# Mutations in a minibinder against a Bacteroidia S23 ribosomal protein

The target is a protein from Bacteroidia annotated as S23 ribosomal protein, and the sequence shown may be one domain of it. Its binding site is a helical surface that mixes aliphatic, small polar and charged side chains.

Target sequence: MRNFEELRVWQDARLLVNDIYKMTATCKDYGFKDQIQRAAVSIMNNIAEGSESGSDPLFVRYLKIAKASCGEVRSMLFLCEDLHYCSADTAISLKNRAILISSSIQKLIEYLNKSNNQESKS

Starting minibinder, 63 residues: MKLTQKDFETWKDFTRYHRAKGASPEETVDLFYDYIEENGLPDSAFDLFSKAFMEVELEIARQ

Folding the sequences together gives this model.
């Protein structure tokens, strides 16, 4: 079994998910709340599912989905701020955390693709 | 590698410099990764950079 709990990017995604749930706890816009919470959980869970997939090419496929979910979260945080569902400081902080996670995912993708290419040569 | 307050200030200055030159927050993080790769810095430098980056981005937003 792969140990996704030890991956830094998963740990950071888990922390982001928790803070999004805290930010939206009192939100009465149930459509917005549901969508941003699902996008955030998608980051965390696609990293875990990819790690458990058993191959690096499958892991990369899951990581690309996780990276797209980072973009969805970031997009929705602009709306969150516009609608005053959170403070400007909270929206900025969470947007930048999503950026840090997205960049970390991209570096992991690059690492896995490099290893996969080396293995496929014969 | 031993991380210090001077290194924290260095990463804040790095972030300020690139943001002032017109880099987006995302571009600035990518430039950090390029920098540590080019200079052989350990991946643990990311922890200190992340904190410095977050502090500067809040600082910029409050201006």
């Amino acid at each position: 079994m792969r140990n996704f709990e030890e991956l830094r990017v998963w740990q950071d995604a888990r922390l982001l998910v928790n803070d999004i749930y805290k930010m939206t706890a009192t939100c009465k816009d149930y459509g917005f709340k549901d969508q941003i919470q699902r996008a955030a959980v998608s980051i965390m869970n696609n990293i875990a599912e990819g790690s458990e997939s058993g191959s690096d090419p499958l892991f990369v496929r899951y990581l690309k989905i996780a990276k797209a979910s980072c973009g969805e979260v970031r997009s929705m945080l602009f709306l969150c701020e516009d609608l005053h569902y959170c403070s400007a400081d909270t929206a900025i902080s969470l947007k930048n955390r999503a950026i840090l996670i997205s960049s970390s995912i991209q570096k992991l993708i690059e690492y896995l693709n490099k290893s996969n290419n080396q293995e496929s040569k014969s | 590698m031993k991380l210090t307050q001077k290194d924290f200030e260095t990463w804040k200055d790095f972030t300020r410099y690139h943001r002032a030159k017109g880099a987006s927050p995302e571009e600035t993080v990518d430039l950090f990764y390029d920098y540590i790769e080019e200079n052989g810095l350990p991946d643990s430098a990311f922890d200190l950079f992340s904190k410095a980056f977050m502090e500067v981005e809040l600082e910029i937003a409050r201006q």

Binder helix 2 initially lies against the target stretch from Ile99 to Lys107 and also reaches target Arg74. Binder helix 3 follows the stretch from Asp89 to Leu100 and reaches target Arg8. All structures and outcomes described here are computational predictions, not measurements.

Each candidate is made from the parent sequence, meaning the best design up to that point, and is compared with it. Mutations are always in the binder.

## 1. Glu26 to Gln

Glu26, in helix 2, forms a salt bridge with target Arg74 and rests against target Ile99. Its mutation to Gln is predicted to leave the stability of the complex about the same, and the parent sequence is retained. Gln26 hydrogen-bonds to target Ser103 instead, while binder Val29 meets target Ile99 and binder Glu37 pairs with target Lys107. These gains may offset the lost contacts.

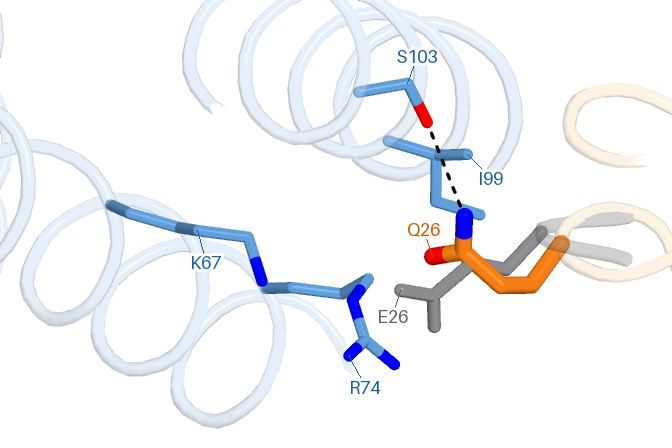
Glu26 to Gln, with the old side chain in gray, the new one in orange, and target Lys67, Arg74, Ile99 and Ser103 in blue. Each close-up shows one of several predicted models, with close polar atoms joined by dashes; the text goes by what most predictions agree on, which may be fewer bonds.

## 2. Met54 to Ile

Met54, in helix 3, lies against target Ser93, Asn96, Arg97 and Leu100. Ile at this position is predicted to stabilize the complex greatly, and the candidate becomes the parent sequence. Ile54 keeps these contacts except the one with Asn96, and binder Phe49 now reaches target Leu100. The shorter, less flexible side chain probably lets helix 3 settle more snugly around that leucine.

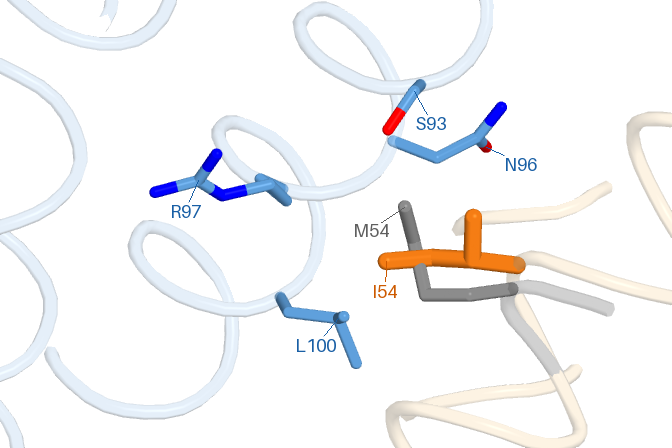
Met54 to Ile, with target Ser93, Asn96, Arg97 and Leu100.

## 3. Asp34 to Pro and Phe49 to Trp

In the parent sequence, Asp34 forms a salt bridge with target Lys107, and Phe49 touches target Leu100. Together the mutations are predicted to destabilize the complex severely, so neither is kept. Pro34 makes no lasting target contact, whereas Trp49 still meets the leucine. Proline removes a charge and may distort helix 2, although the bulk of Trp could also contribute.

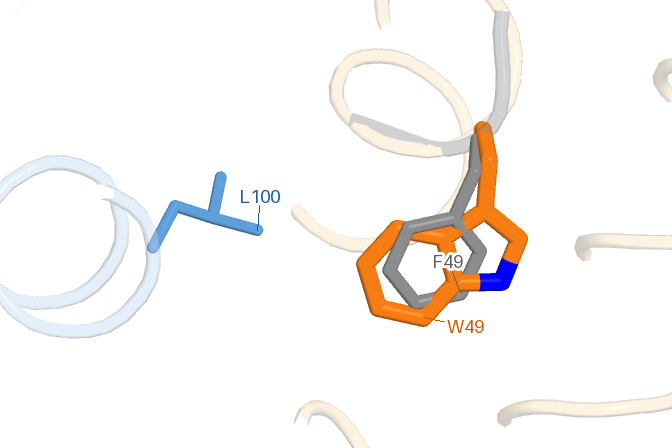
Phe49 to Trp, beside target Leu100.

## 4. Phe46 to Tyr and Phe53 to Ile

Both helix 3 phenylalanines contact target Leu100, with Phe46 also touching target Arg8 and Phe53 target Asn96. A large destabilization is predicted, and the candidate is set aside. Tyr46 leaves the leucine and hydrogen-bonds to target Asp12. Ile53 only grazes the leucine, and binder Phe49 loses it as well. Thinner hydrophobic cover over target Leu100 is the likely cause, but this candidate does not separate the two mutations.

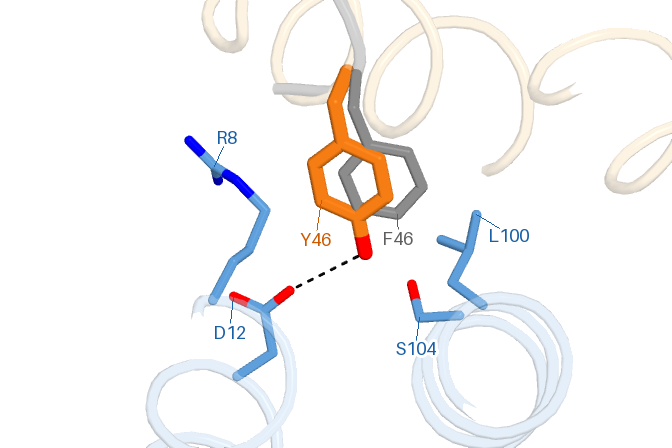
Phe46 to Tyr, with target Arg8, Asp12, Leu100 and Ser104.

## 5. Asp47 to Phe, Ile54 to Arg and Leu58 to Ile

Along helix 3, Asp47 pairs with target Arg8, Ile54 contacts target Ser93, Arg97 and Leu100, and Leu58 contacts target Asp89 and Ile92. The combination is predicted to destabilize the complex greatly and is dropped. The binder can no longer be placed reliably, so new contacts cannot be assigned. A positive charge beside target Arg97 is one plausible problem among several.

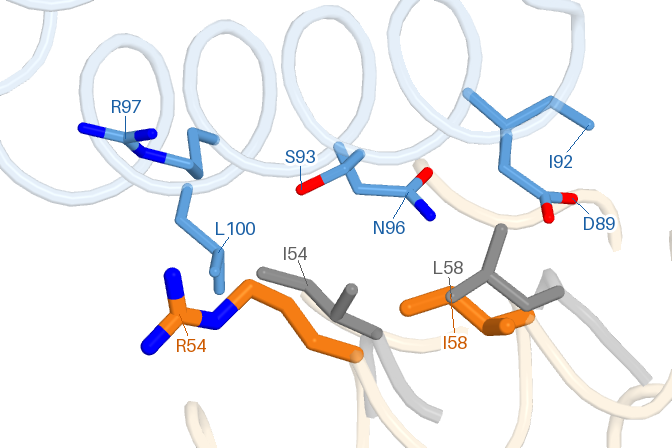
Ile54 to Arg and Leu58 to Ile, with target Asp89, Ile92, Ser93, Asn96, Arg97 and Leu100.

## 6. Lys21 to Gln and Tyr33 to His

Lys21, in helix 1, has no consistent target contact. Tyr33, in helix 2, lies against target Ser103, Ser104 and Lys107 and hydrogen-bonds to Ser104. The pair of mutations is predicted to stabilize the complex, and both enter the parent sequence.

His33 keeps the same neighbors but hydrogen-bonds to target Ser103, while Gln21 stays out of the interface. Binder Phe46 loses target Arg8, and binder Asp47 comes near the like charge of target Asp12. A smaller polar ring may suit the serines, though its effect is not isolated.

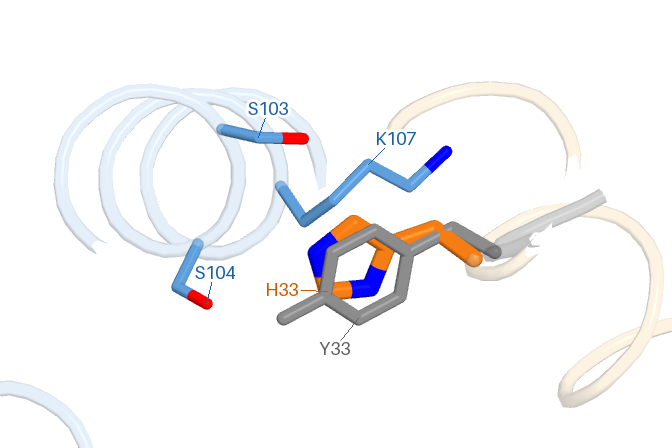
Tyr33 to His, with target Ser103, Ser104 and Lys107.

## 7. Phe53 to Ile

Phe53, which covers target Asn96 and Leu100, is now mutated alone. Ile is predicted to destabilize the complex strongly and is not adopted. It makes only glancing contact with the leucine, and binder Val29 parts from target Ser103. Hydrophobicity alone appears insufficient here without the reach of the aromatic ring.

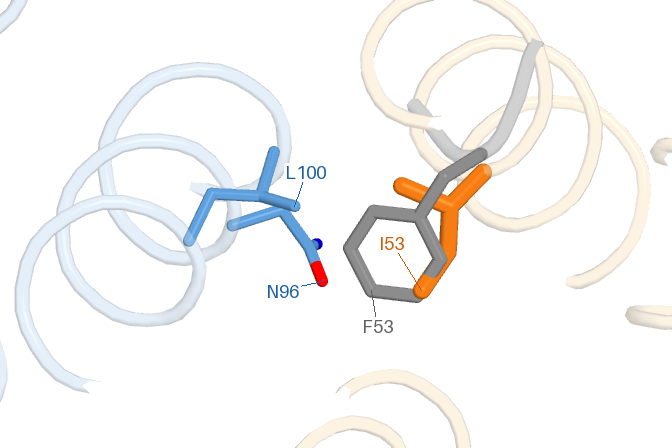
Phe53 to Ile, with target Asn96 and Leu100.

## 8. Ser50 to Val

Ser50 sits in helix 3, directly against target Leu100. The prediction for Val is a much less stable complex, so the parent sequence stands. Val50 still touches the leucine, but binder Phe46 no longer does, and binder His33 loses its hydrogen bond to target Ser103. Binder Glu26 gains a salt bridge with target Lys67. The branched side chain probably crowds a tight space and displaces its neighbors.

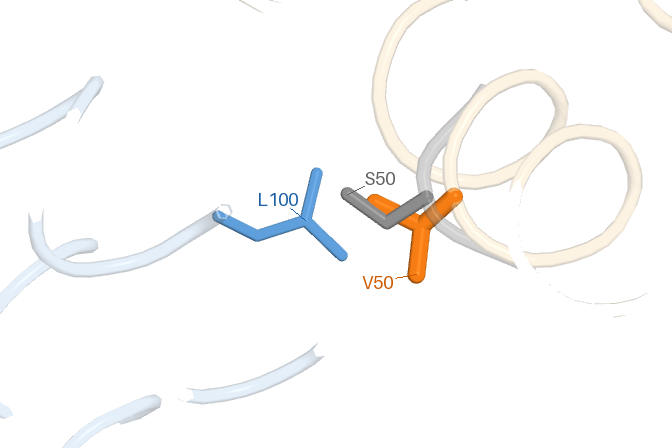
Ser50 to Val, beside target Leu100.

## 9. Asp47 to Gln and Ser50 to Tyr

Asp47 pairs with target Arg8 close to target Asp12, and Ser50 contacts target Leu100. Mutating both is predicted to destabilize the complex severely, and neither change is kept. No dependable binding arrangement emerges. A lack of room for Tyr would agree with the result for Val50, but this remains an inference.

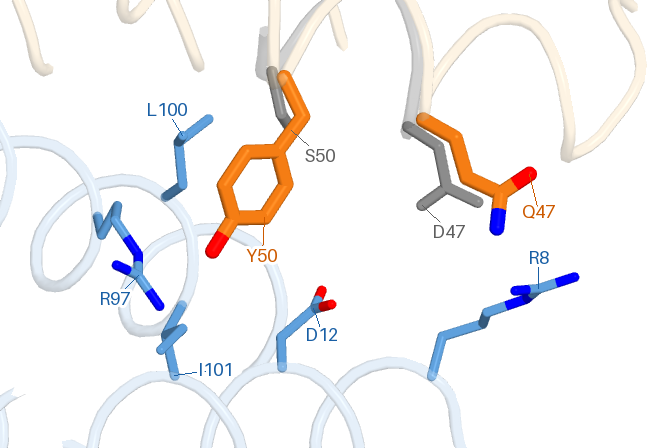
Asp47 to Gln and Ser50 to Tyr, with target Arg8, Asp12, Arg97, Leu100 and Ile101.

## 10. Asp30 to Asn

Asp30, in helix 2, hydrogen-bonds to target Ser103. With Asn, predicted stability is essentially unchanged, and the parent sequence keeps Asp. Asn30 bonds to the same serine, which suggests that a polar group of this length matters more than its charge.

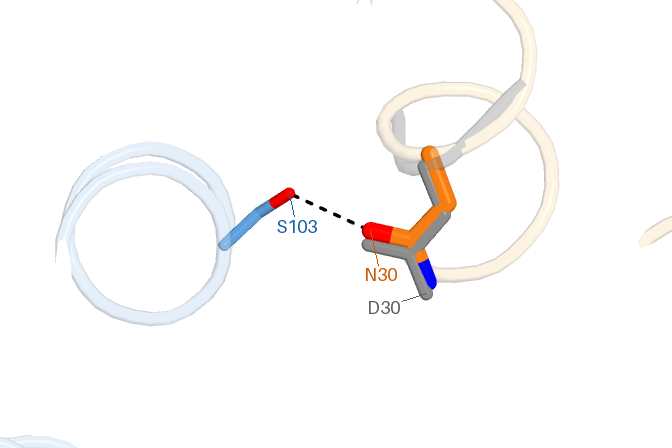
Asp30 to Asn, beside target Ser103.

## 11. Thr10 to Glu, Ser44 to Ala and Ala61 to Gly

Thr10, in helix 1, has no persistent target contact. In helix 3, Ser44 brushes target Arg8 and Ala61 rests on target Ile92. This candidate is predicted to stabilize the complex, and all three mutations are carried forward. Neither Glu10 nor Ala44 holds a target contact, and Gly61 only skims the isoleucine, so the contacts do not explain the gain.

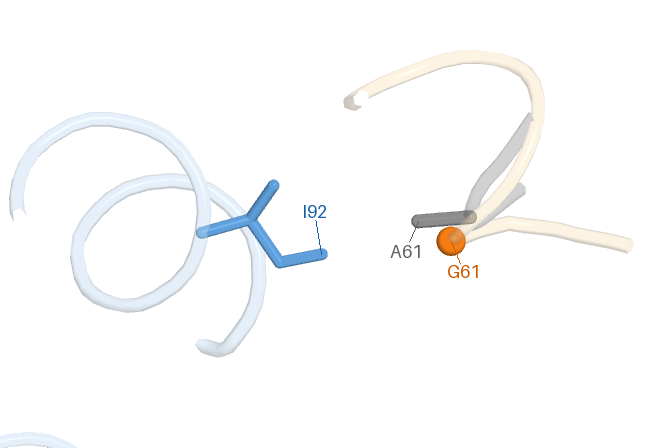
Ala61 to Gly, beside target Ile92.

## 12. Phe46 to Tyr and Glu57 to Asn

Phe46 contacts target Leu100, and Glu57, farther along helix 3, lies against target Asn96. These mutations are predicted to destabilize the complex greatly and are discarded. Tyr46 leans on target Arg8 and hydrogen-bonds to target Ser104 and the backbone of target Leu100. Asn57 preserves the contact of Glu57, and binder Asp43 gains a salt bridge with target Arg8. The new polar bonds may not repay the loss of nonpolar packing, although shortening residue 57 could also matter.

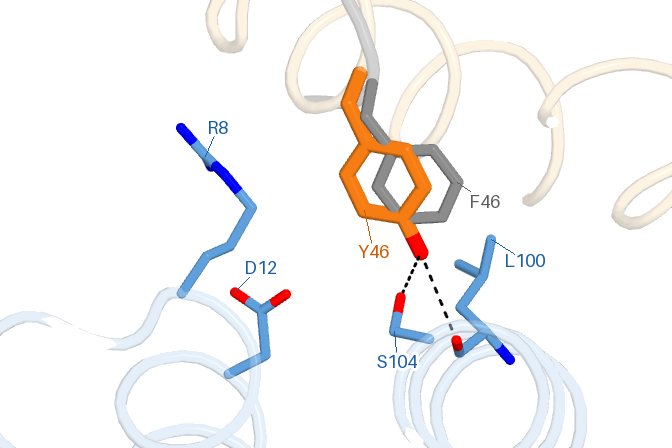
Phe46 to Tyr, with target Arg8, Asp12, Leu100 and Ser104.

## 13. His33 to Met, Phe46 to Tyr and Ile54 to His

His33 touches target Ser103, Ser104 and Lys107. Phe46 and Ile54 share target Leu100, and Ile54 also meets target Ser93 and Arg97. The complex is predicted to be far less stable, leaving the parent sequence in place.

Among other shifts, Met33 loses target Ser104, to which Tyr46 now hydrogen-bonds while still touching the leucine. His54 gives up target Arg97 and Leu100 and bonds to target Asn96. Added polarity around the leucine may be costly, but no single mutation can be blamed.

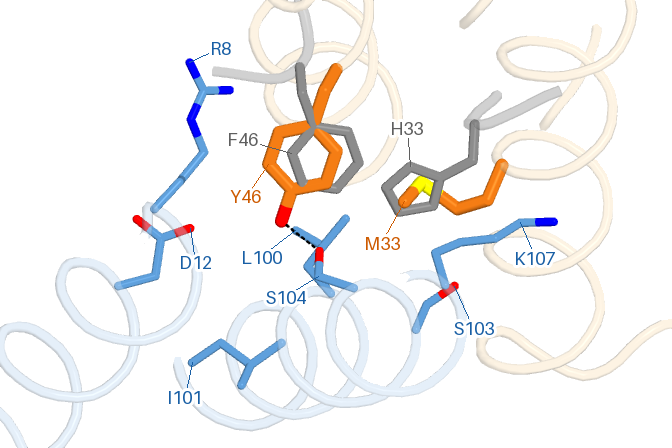
His33 to Met and Phe46 to Tyr, with target residues including Arg8, Leu100, Ser103, Ser104 and Lys107.

## 14. Phe46 to Thr

Here Phe46, which rests on target Leu100, is the only residue changed. Thr is predicted to destabilize the complex strongly and is rejected. Thr46 has no sustained target contact, and although binder Asp47 is no longer close to target Asp12, that does not compensate. Thr seems too short to cover the leucine.

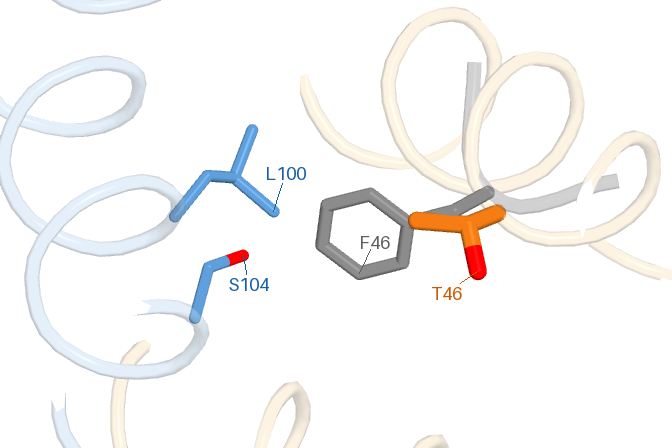
Phe46 to Thr, with target Leu100 and Ser104.

## 15. Glu26 to Trp

In the current parent sequence, Glu26 pairs with target Lys67 and touches target Ile99. Trp is predicted to destabilize the complex, so Glu remains. Trp26 lies against target Arg74 and Ile99 without a salt bridge. Since neutral Gln is tolerated in candidate 1, the cost may reflect bulk or the loss of polar bonding more than charge itself.

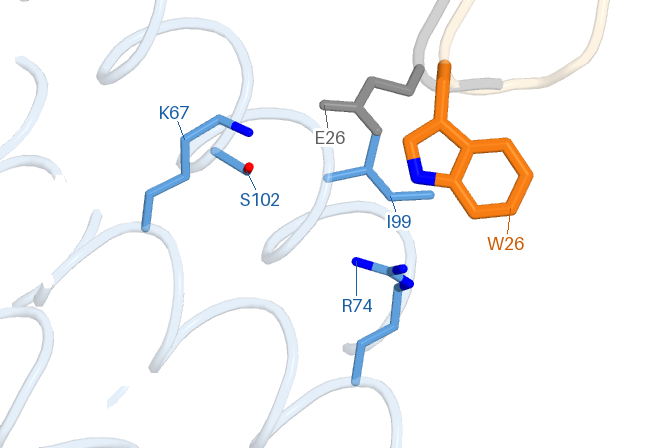
Glu26 to Trp, with target Lys67, Arg74, Ile99 and Ser102.

## 16. Asp47 to Gln

Asp47 forms a salt bridge with target Arg8 but also lies near the negative charge of target Asp12. Gln is predicted to have little net effect on stability and is not carried forward. It still touches the arginine and hydrogen-bonds to target Asp12, plausibly removing an attraction and a repulsion together. This points to Tyr50 as the likelier cause of the loss in candidate 9.

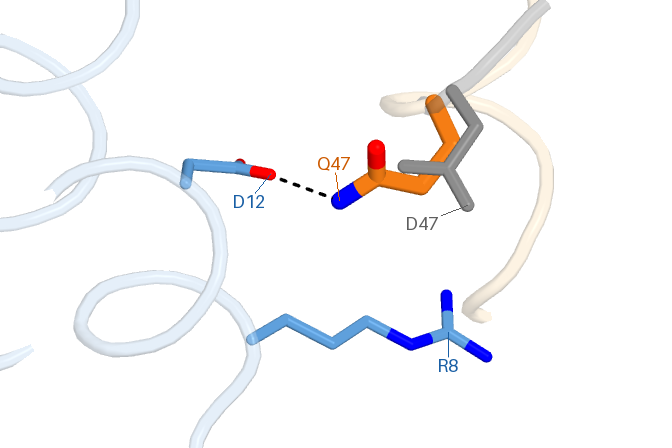
Asp47 to Gln, with target Arg8 and Asp12.

## 17. Asp30 to Glu and Ile54 to Met

Asp30 hydrogen-bonds to target Ser103, while Ile54 sits against target Ser93, Arg97 and Leu100. The double mutation is predicted to destabilize the complex greatly and is not retained. Glu30 finds no steady partner, and binder His33 loses its packing against target Ser103. Met54 regains target Asn96, but binder Phe49 leaves the leucine. This mirrors candidate 2, so Met probably accounts for some of the loss, and the longer acid may add to it.

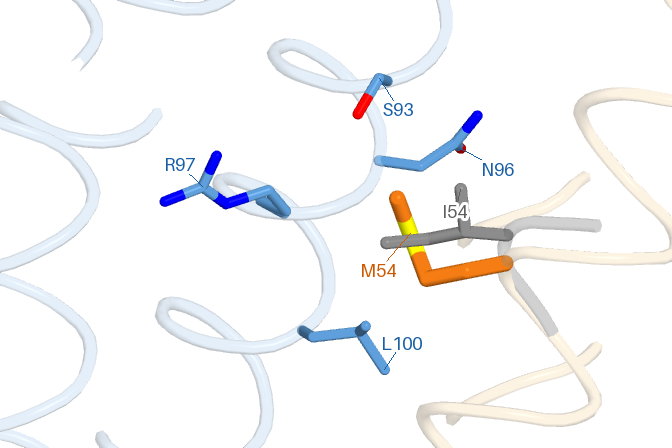
Ile54 to Met, with target Ser93, Asn96, Arg97 and Leu100.

## 18. Val29 to Ala

Val29, in helix 2, contacts target Leu100 and Ser103. Ala is predicted to stabilize the complex and joins the parent sequence. Ala29 itself scarcely reaches either residue. However, binder Pro25 now meets target Ile99, binder Glu26 hydrogen-bonds to target Ser102, and binder Asp30 adds a backbone hydrogen bond to target Ser103. The smaller side chain probably lets helix 2 approach more closely.

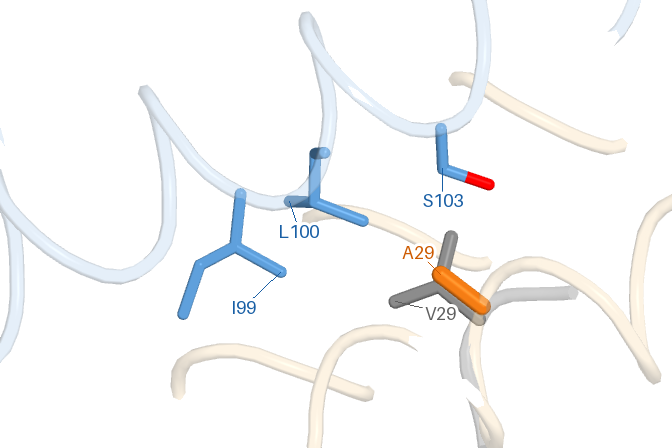
Val29 to Ala, with target Ile99, Leu100 and Ser103.

## The best design and what the predictions favor

Candidate 18 is the best overall, with a complex predicted to be far more stable than that of the starting design. It carries Thr10 to Glu, Lys21 to Gln, Val29 to Ala, Tyr33 to His, Ser44 to Ala, Met54 to Ile and Ala61 to Gly.

Final sequence: MKLTQKDFEEWKDFTRYHRAQGASPEETADLFHDYIEENGLPDAAFDLFSKAFIEVELEIGRQ

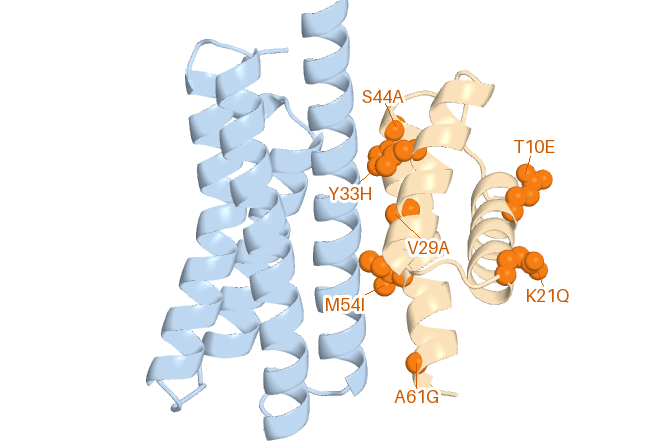
The final complex, with the target in pale blue, the binder in pale orange, and side chains that differ from the start as orange spheres.

The predictions favor a close, largely hydrophobic enclosure of target Leu100 by binder Phe46, Phe49, Ser50, Phe53 and Ile54. Single mutations support Phe over shorter side chains at 46 and 53, Ile over Met at 54, and the small Ser over Val at 50. Binder Glu57, Leu58 and Arg62 extend the interface across target Asn96, Ile92 and Asp89, although their individual contributions are untested.

On helix 2, the predictions favor a small residue at 29, with polar side chains at 26, 30 and 33 facing the target's serines and lysines. Charge appears less important at binder positions 26, 30 and 47, each of which tolerates an amide.

The changes to avoid are added bulk at binder position 50, Trp at 26, and loss of the aromatic ring at 46 or 53. Tyr at 46, Arg or His at 54, Glu at 30 and Pro at 34 also warrant caution, although they appear only alongside other mutations in candidates predicted to destabilize the complex.